# Side-chain preferences at the interface of a minibinder with a DUF192 protein

The target is a DUF192 domain-containing protein from Candidatus Hadarchaeia, and the sequence used here may represent a single domain of it. Its binding site combines a short helical segment, several strands and the adjoining loops, in a surface where aromatic and aliphatic side chains are interspersed with arginines.

Target sequence: MGPRFPGKWKLIDSTTGTVIARRVGLADGFGSRFRGLMLRKRFPRGEALFFDFKKPGRNSVHMFFVRFPIDLLYLDSSFRVVEVRSYLRPWQLHRSRVVSRYLVELPAGTVSRLGVGLGHKIRLEKRF

Starting minibinder, 63 residues: PVFADDDLENSSGKVVLKKDSPEEVEKVIDEAIDEVENNGYSDDDGYRVIVKALIENGFMELK

Predicted structure:
Amino acid sequence: MGPRFPGKWKLIDSTTGTVIARRVGLADGFGSRFRGLMLRKRFPRGEALFFDFKKPGRNSVHMFFVRFPIDLLYLDSSFRVVEVRSYLRPWQLHRSRVVSRYLVELPAGTVSRLGVGLGHKIRLEKRF
Amino acid sequence: PVFADDDLENSSGKVVLKKDSPEEVEKVIDEAIDEVENNGYSDDDGYRVIVKALIENGFMELK
């Protein structure tokens, strides 16, 4: 079973104050990290999938059975954006060019629409 | 989604869907994940197990 996207978390660009997503799924185990967005019908605006790699490394993203394009934000251990990939398409692969600790998957076009960029500080905040 | 298989990343080929059966694909993935976790495979080996299972069941191929 793929990750759930409860309303418990929001993802914020602390550099700009922009809320990136209000429904955030957490991929914190091997199965959920591999499964990701596979076999989902859509990835609507306002959702994000947050991955914790557990340690810094160069990480690869697969789009096997992912039916829509997505944007990627690779984050360092301090939650700063260290790499951006826009419009990764179904069946494509992407390996980060730099070391990262976390990854955010977003609906394609979110990065451009909200102006999220390199060096921005990202925050995962529990909603009340 | 994340994996650490350099062989797939270095391929200039494409992954091609051979069958479109979401329920069967999900079952194969879930069973392969269970096998990986039950047998203590490393993440790298676990990713290879899952990809191999999808290929062997006819859901995809590397072109």

In the starting design, the binder's first three residues form backbone hydrogen bonds with target His62, Arg33 and Ser60, and the acidic loop that follows meets target Arg95. The binder's two helices cover target Phe30, Phe34, Met38, Leu39 and Phe65, while its strands lie against target Phe64 and Trp91.

All structures and binding effects described here are computational predictions, not experimental observations. Each round places one substitution in the incumbent, the best design up to that point.

## The binder's helices and an adjoining loop

In round 1, the predicted outcome of Val25→Ala for engagement of the target is essentially no change. Valine, in the binder's first helix, rests against target Leu39 and Phe65. Alanine reaches only Phe65, and elsewhere binder Val15 gains contact with target Leu93. The Leu39 contact thus seems dispensable in this setting, but the smaller residue offers no advantage and is not kept.

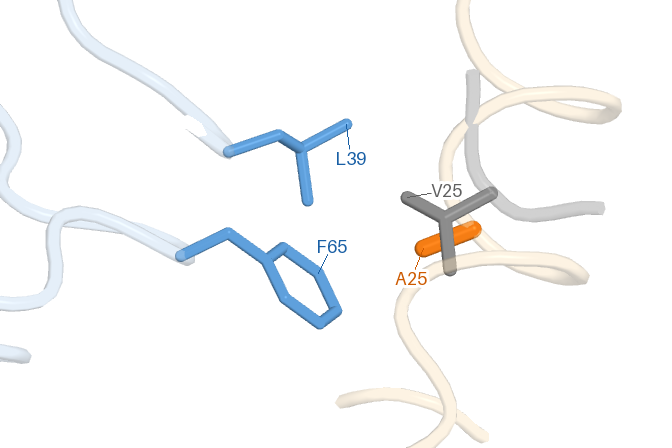
Val25→Ala beside target Leu39 and Phe65, with the old side chain in gray, the new one in orange and target residues in blue. Only one of the repeated predictions is pictured each time, with dashes for its possible hydrogen bonds; the text counts only contacts that most of the models share.

Taken on its own, Asp30→Trp in round 2 appears to disfavor predicted binding. The aspartate, also in the first helix, forms a salt bridge with target Arg35 and a hydrogen bond to the backbone of target Met1. The variant cannot be placed reliably on the target, so its contacts are unknown. A bulky, neutral indole cannot reproduce the charge pairing, which plausibly accounts for the loss, and Asp30 stays.

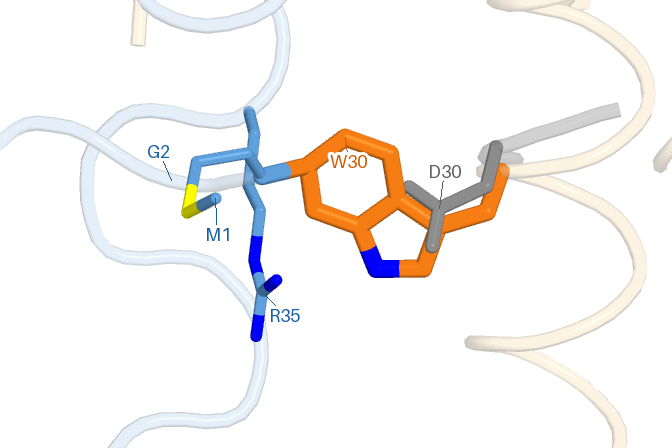
Asp30→Trp with target Met1, Gly2 and Arg35.

In round 3, it seems that Asp20→Trp, when placed in the incumbent, is inconsequential for modelled binding. This loop aspartate only grazes target Arg67, whereas tryptophan lies against target Leu39 and Phe65. However, binder Val15 loses target Phe64, and binder Leu17 loses target Phe65 and Trp91. The new hydrophobic packing may simply replace the old, and the substitution is set aside.

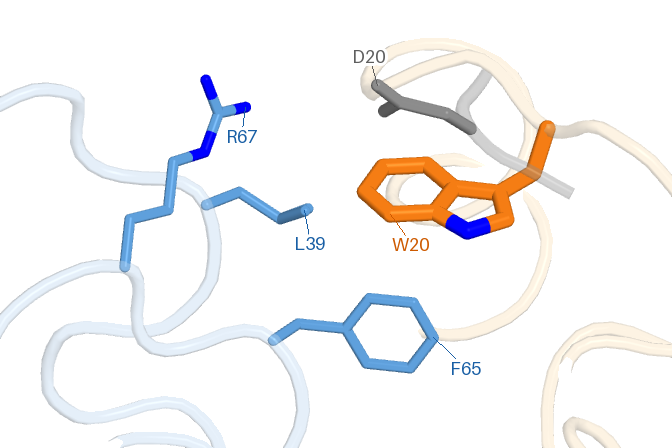
Asp20→Trp with target Leu39, Phe65 and Arg67.

In terms of predicted binding, the Val25→Leu variant of round 4 is impaired. No dependable model of the complex emerges, so the fate of valine's contacts with target Leu39 and Phe65 is unclear. Because alanine is tolerated here, an awkward fit of leucine, which branches farther from the backbone, is a likelier cause than any shortage of hydrophobic surface. The starting design remains the incumbent.

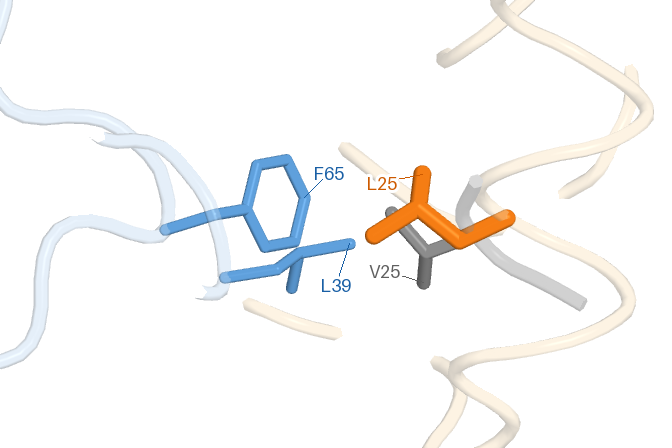
Val25→Leu with target Leu39 and Phe65.

Against the incumbent, Asp43→Gly in round 5 is predicted to leave binding about the same. In the binder's second helix, the aspartate contacts target Phe30 and pairs with target Arg33; glycine retains only a marginal approach to Phe30. Binder Leu8 meanwhile gains target Leu93, and binder Glu9 loses its packing against target Arg95. The Arg33 salt bridge apparently contributes little, as is common when water competes for the charges. Glycine is not adopted.

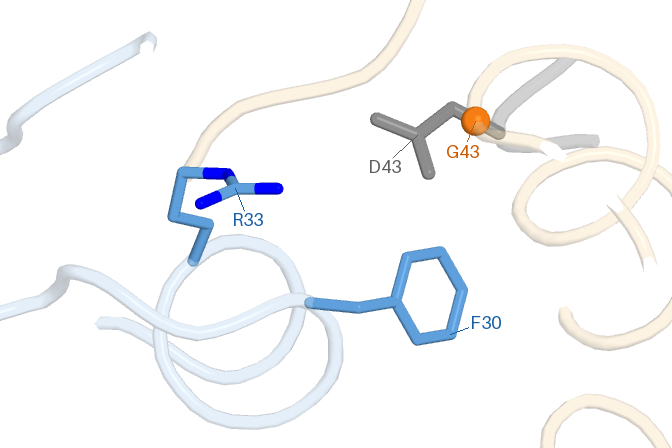
Asp43→Gly with target Phe30 and Arg33.

## The target's strands and helical segment

In round 6, computed binding of the target after Phe3→Ile improves greatly. Both residues, in the binder's N-terminal loop, make a backbone hydrogen bond with target Ser60. Phenylalanine lies against target Val61, His62 and Leu93, while isoleucine settles against target Ser60, His62 and Phe64. The neighboring polar contacts also change: binder Asp5 hydrogen-bonds to target Ser60 and takes over the salt bridge to target Arg95 from binder Asp6. A compact, branched side chain may let the whole segment sit more comfortably along the target strand. Ile3 is carried forward in the new incumbent.

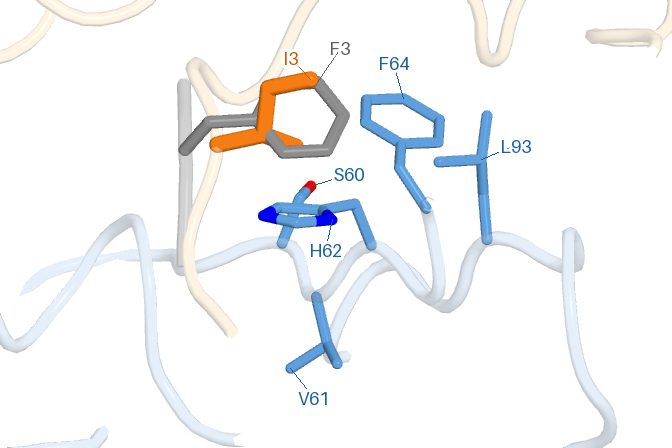
Phe3→Ile with target Ser60, Val61, His62, Phe64 and Leu93.

The expected outcome of Ile33→Met for target engagement, in round 7, is no appreciable change. Isoleucine in the first helix touches target Phe30 and Gly31. Methionine keeps Gly31 but exchanges Phe30 for target Phe34 and Arg35. This looks like an even trade along the target's helical segment, and Ile33 is retained.

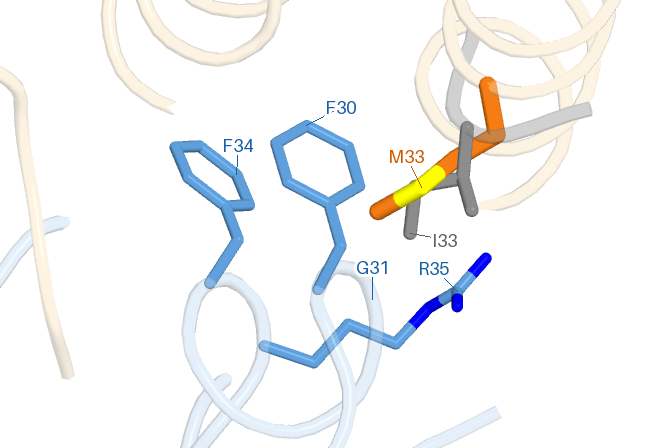
Ile33→Met with target Phe30, Gly31, Phe34 and Arg35.

Considered alone, Asp5→Ala in round 8 appears neutral for predicted binding. The loop aspartate's hydrogen bond to target Ser60 and salt bridge to target Arg95 disappear, leaving alanine in faint contact with both. This suggests that the gain in round 6 does not depend on the Asp5 side chain, attractive though its interactions look. The incumbent is unchanged.

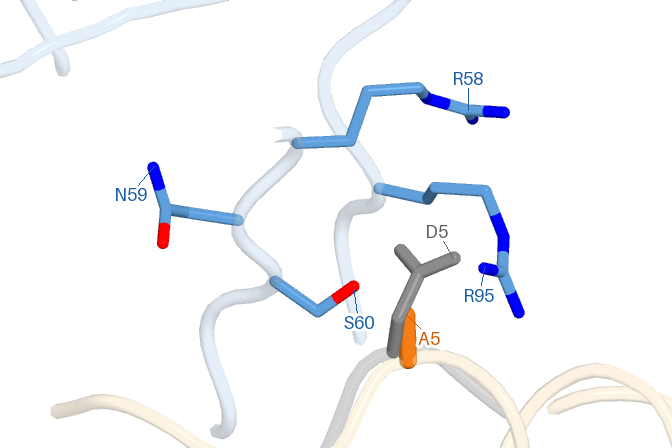
Asp5→Ala with target Arg58, Asn59, Ser60 and Arg95.

In round 9, Glu9→Lys, when placed in the incumbent, seems to matter little for computed binding. In this design the loop glutamate only skims target Arg95. Lysine lies against that arginine, bringing like charges close together. Added packing may offset the repulsion, or solvent may screen it; in either case the charge reversal is tolerated but not kept.

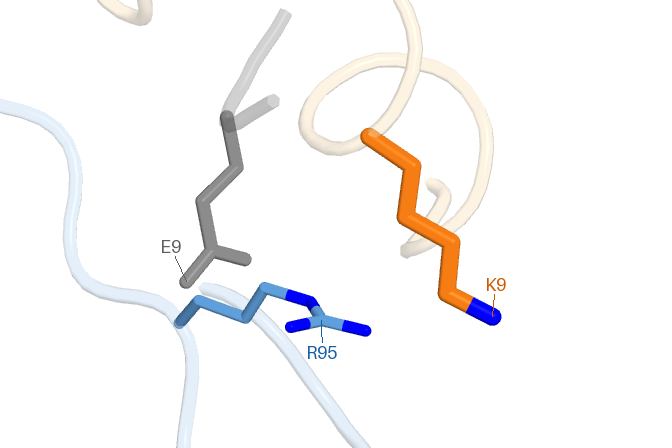
Glu9→Lys with target Arg95, the old binder superimposed on the new pose.

As to modelled binding, the Leu8→Met variant of round 10 is much the same. Leucine in this loop contacts target Leu93, and the longer methionine extends to target Ser60, His94 and Arg95 as well. The wider reach brings no evident benefit, perhaps because ordering a flexible side chain has its own cost. Leu8 stays.

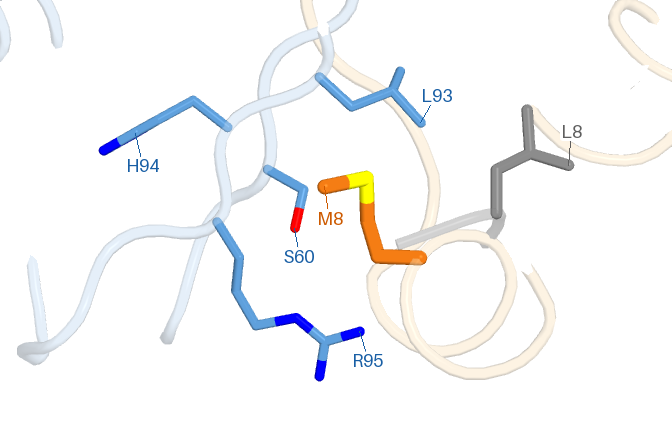
Leu8→Met with target Ser60, Leu93, His94 and Arg95, the old binder superimposed on the new pose.

Relative to the incumbent, Pro1→Thr in round 11 is predicted to give a poorer binder. The terminal proline nestles among target Arg35, Gly36, His62 and Val66. Threonine preserves the backbone hydrogen bond with His62 and adds a hydrogen bond to the backbone of target Leu37, but forfeits the ring's packing. Binder Ile33 also loses target Phe30, and binder Phe59 loses target Phe65. The new polar contact seems not to compensate for a rigid, nonpolar ring, and Pro1 is retained.

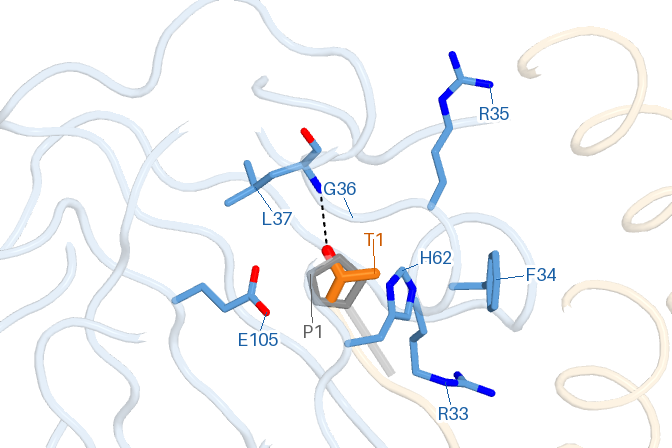
Pro1→Thr with target residues including Arg35, Gly36, Leu37 and His62.

## The hydrophobic surface around target Phe65 and Phe34

In round 12, predicted binding after Val25→Ile improves. Isoleucine meets the same target residues as valine, Leu39 and Phe65, so the identity of the partners does not explain the gain. One reading is that it keeps valine's branching at the β-carbon while filling slightly more space. Alanine would then be small enough to be harmless, and leucine equal to isoleucine in size but less suitable in shape, although both were tried before Ile3 was present. Ile25 joins Ile3 in the incumbent.

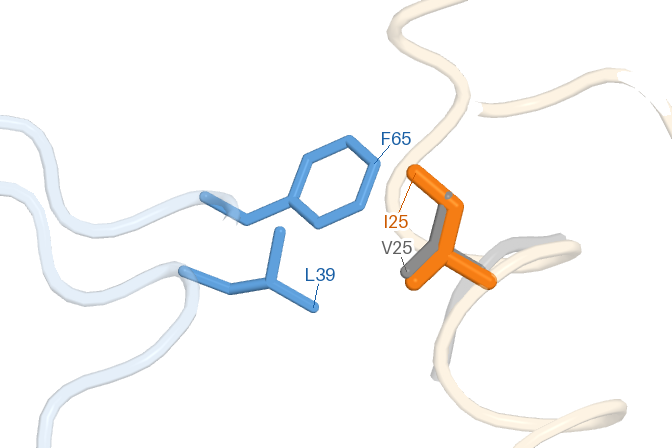
Val25→Ile with target Leu39 and Phe65.

The computed outcome of Leu17→Pro for engagement of the target, in round 13, is an improvement. Leucine in the binder's first strand contacts target Phe65 and Trp91. Proline keeps only Trp91, while binder Asp20 comes to rest against Phe65. Since proline restricts backbone rotation, it may hold the strand and the following loop in a favorable arrangement, which would explain a gain despite the residue's shorter reach. Pro17 is carried forward with Ile3 and Ile25.

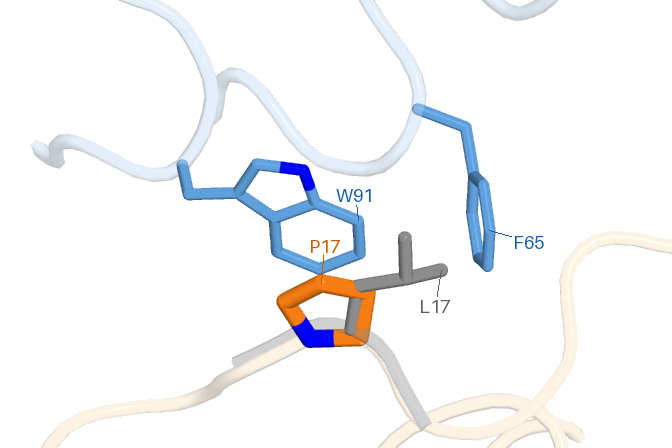
Leu17→Pro with target Phe65 and Trp91.

By itself, Ile29→Leu in round 14 appears binding-neutral in the model. Isoleucine in the first helix touches target Met38. Leucine adds target Phe34 and Arg35, but binder Ile33, one turn along, loses target Phe30. These shifts may cancel, and Ile29 is kept. Unlike position 25, this position seems to accept either isomer.

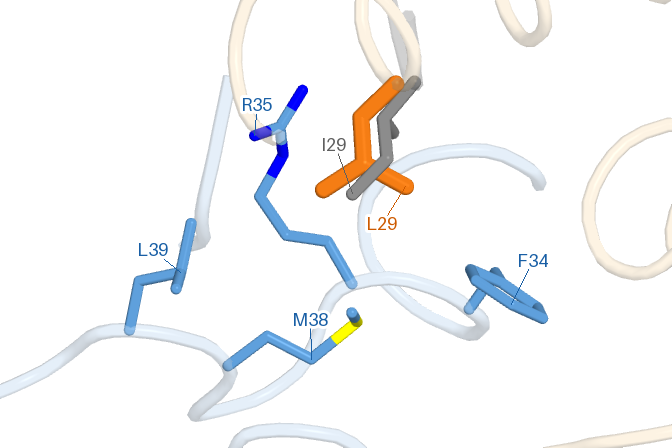
Ile29→Leu with target Phe34, Arg35, Met38 and Leu39.

In round 15, it seems that Val51→Ile, placed in the incumbent, is unfavorable to predicted binding. Valine in the second helix contacts target Phe34, and isoleucine reaches target Phe64 too. At the same time binder Ile3 shifts from Phe64 to Phe34, binder Val2 loses its packing against target Arg33, and binder Asp5 loses a hydrogen bond to target Ser60. The extra carbon may crowd the N-terminal segment out of its preferred position. Val51 stays.

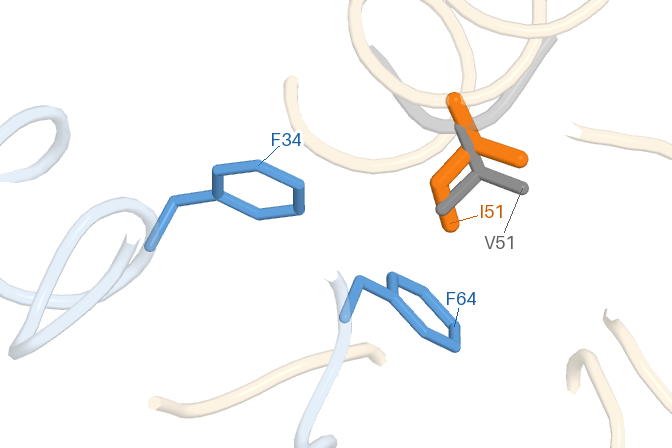
Val51→Ile with target Phe34 and Phe64.

## The binder's loops and second strand

In expected binding, the Leu8→Tyr variant of round 16 is effectively unchanged. Where leucine sits against target Leu93, tyrosine merely brushes it. Binder Asp5 also loses contact with target Arg58, and binder Glu9 loses the salt bridge it makes with target Arg95 in this incumbent. Together with the methionine result, this suggests that position 8 is permissive. Tyrosine is not adopted.

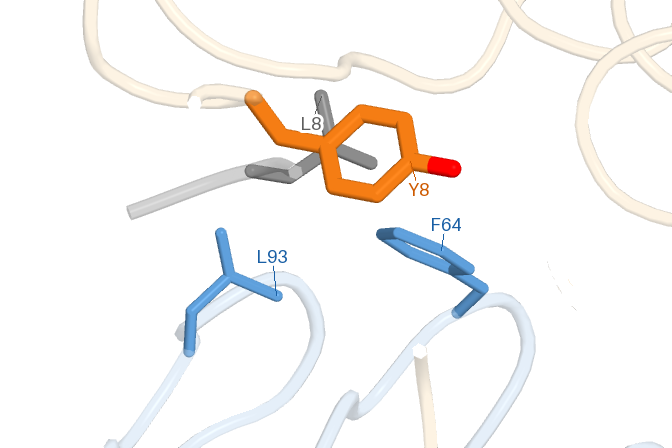
Leu8→Tyr with target Phe64 and Leu93.

Against the incumbent, Ser21→Asp in round 17 is predicted to give an equivalent binder. Neither residue makes a persistent contact with the target from this loop position, so the added negative charge presumably has no close partner there to attract or repel. Ser21 remains.

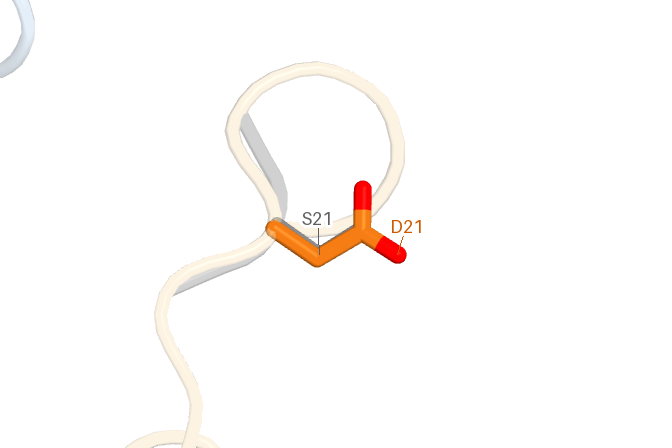
Ser21→Asp, with no target residue near enough to be drawn.

In round 18, modelled binding after Met60→Ile deteriorates sharply. Methionine in the second strand bridges target Phe64 and Trp91, whereas isoleucine keeps Phe64 and exchanges Trp91 for target Phe65. Binder Val2 and Asp5 lose their packing against target Arg33 and Arg58, respectively, although binder Leu8 gains target Arg95 and binder Val15 gains target Leu93. The long, unbranched methionine, whose polarizable sulfur suits aromatic rings, probably fits here in a way that a β-branched residue cannot. Met60 is retained.

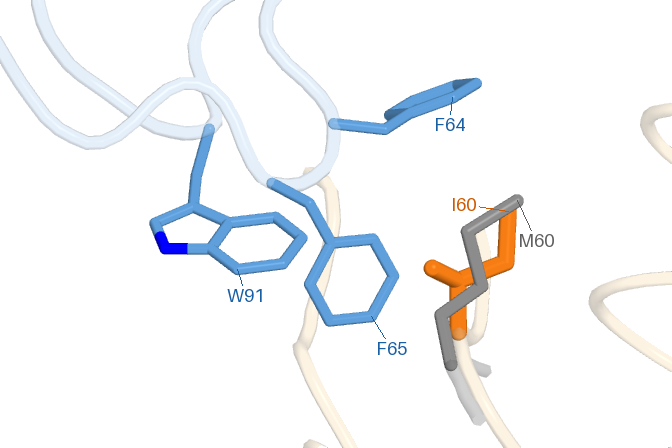
Met60→Ile with target Phe64, Phe65 and Trp91.

## The interface as a whole

The best design overall carries Phe3→Ile, Leu17→Pro and Val25→Ile. It is predicted to bind far better than the starting design, and its interface is modelled with confidence.

Final sequence: PVIADDDLENSSGKVVPKKDSPEEIEKVIDEAIDEVENNGYSDDDGYRVIVKALIENGFMELK

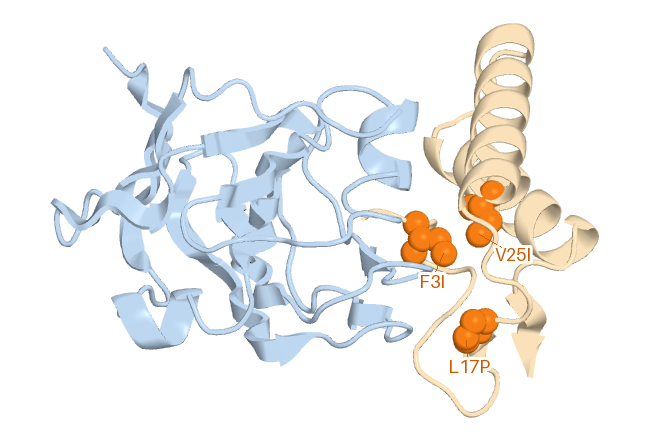
The whole final complex, with the target in pale blue, the binder in pale orange and side chains that differ from the start as orange spheres.

The predictions favor a binder whose N-terminal backbone hydrogen-bonds to target Arg33, Ser60 and His62, with proline at position 1 and a compact isoleucine at position 3. Against the target's aromatic loops, they favor binder Ile25 beside target Leu39 and Phe65, binder Pro17 beside target Trp91, and binder Met60 across target Phe64 and Trp91. They also support keeping the small Val51 of the binder against target Phe34, and its acidic Asp30 opposite target Arg35.

The choices to avoid, according to the models, are threonine at binder position 1, leucine at 25, tryptophan at 30, and isoleucine at 51 or especially 60. Binder positions 5, 8, 9, 20, 21, 29, 33 and 43 tolerate the substitutions tried without benefiting from them. On the whole, predicted binding to this target responds more to the shape of a few nonpolar side chains than to a wider spread of contacts or to charge pairing with target Arg33 and Arg95.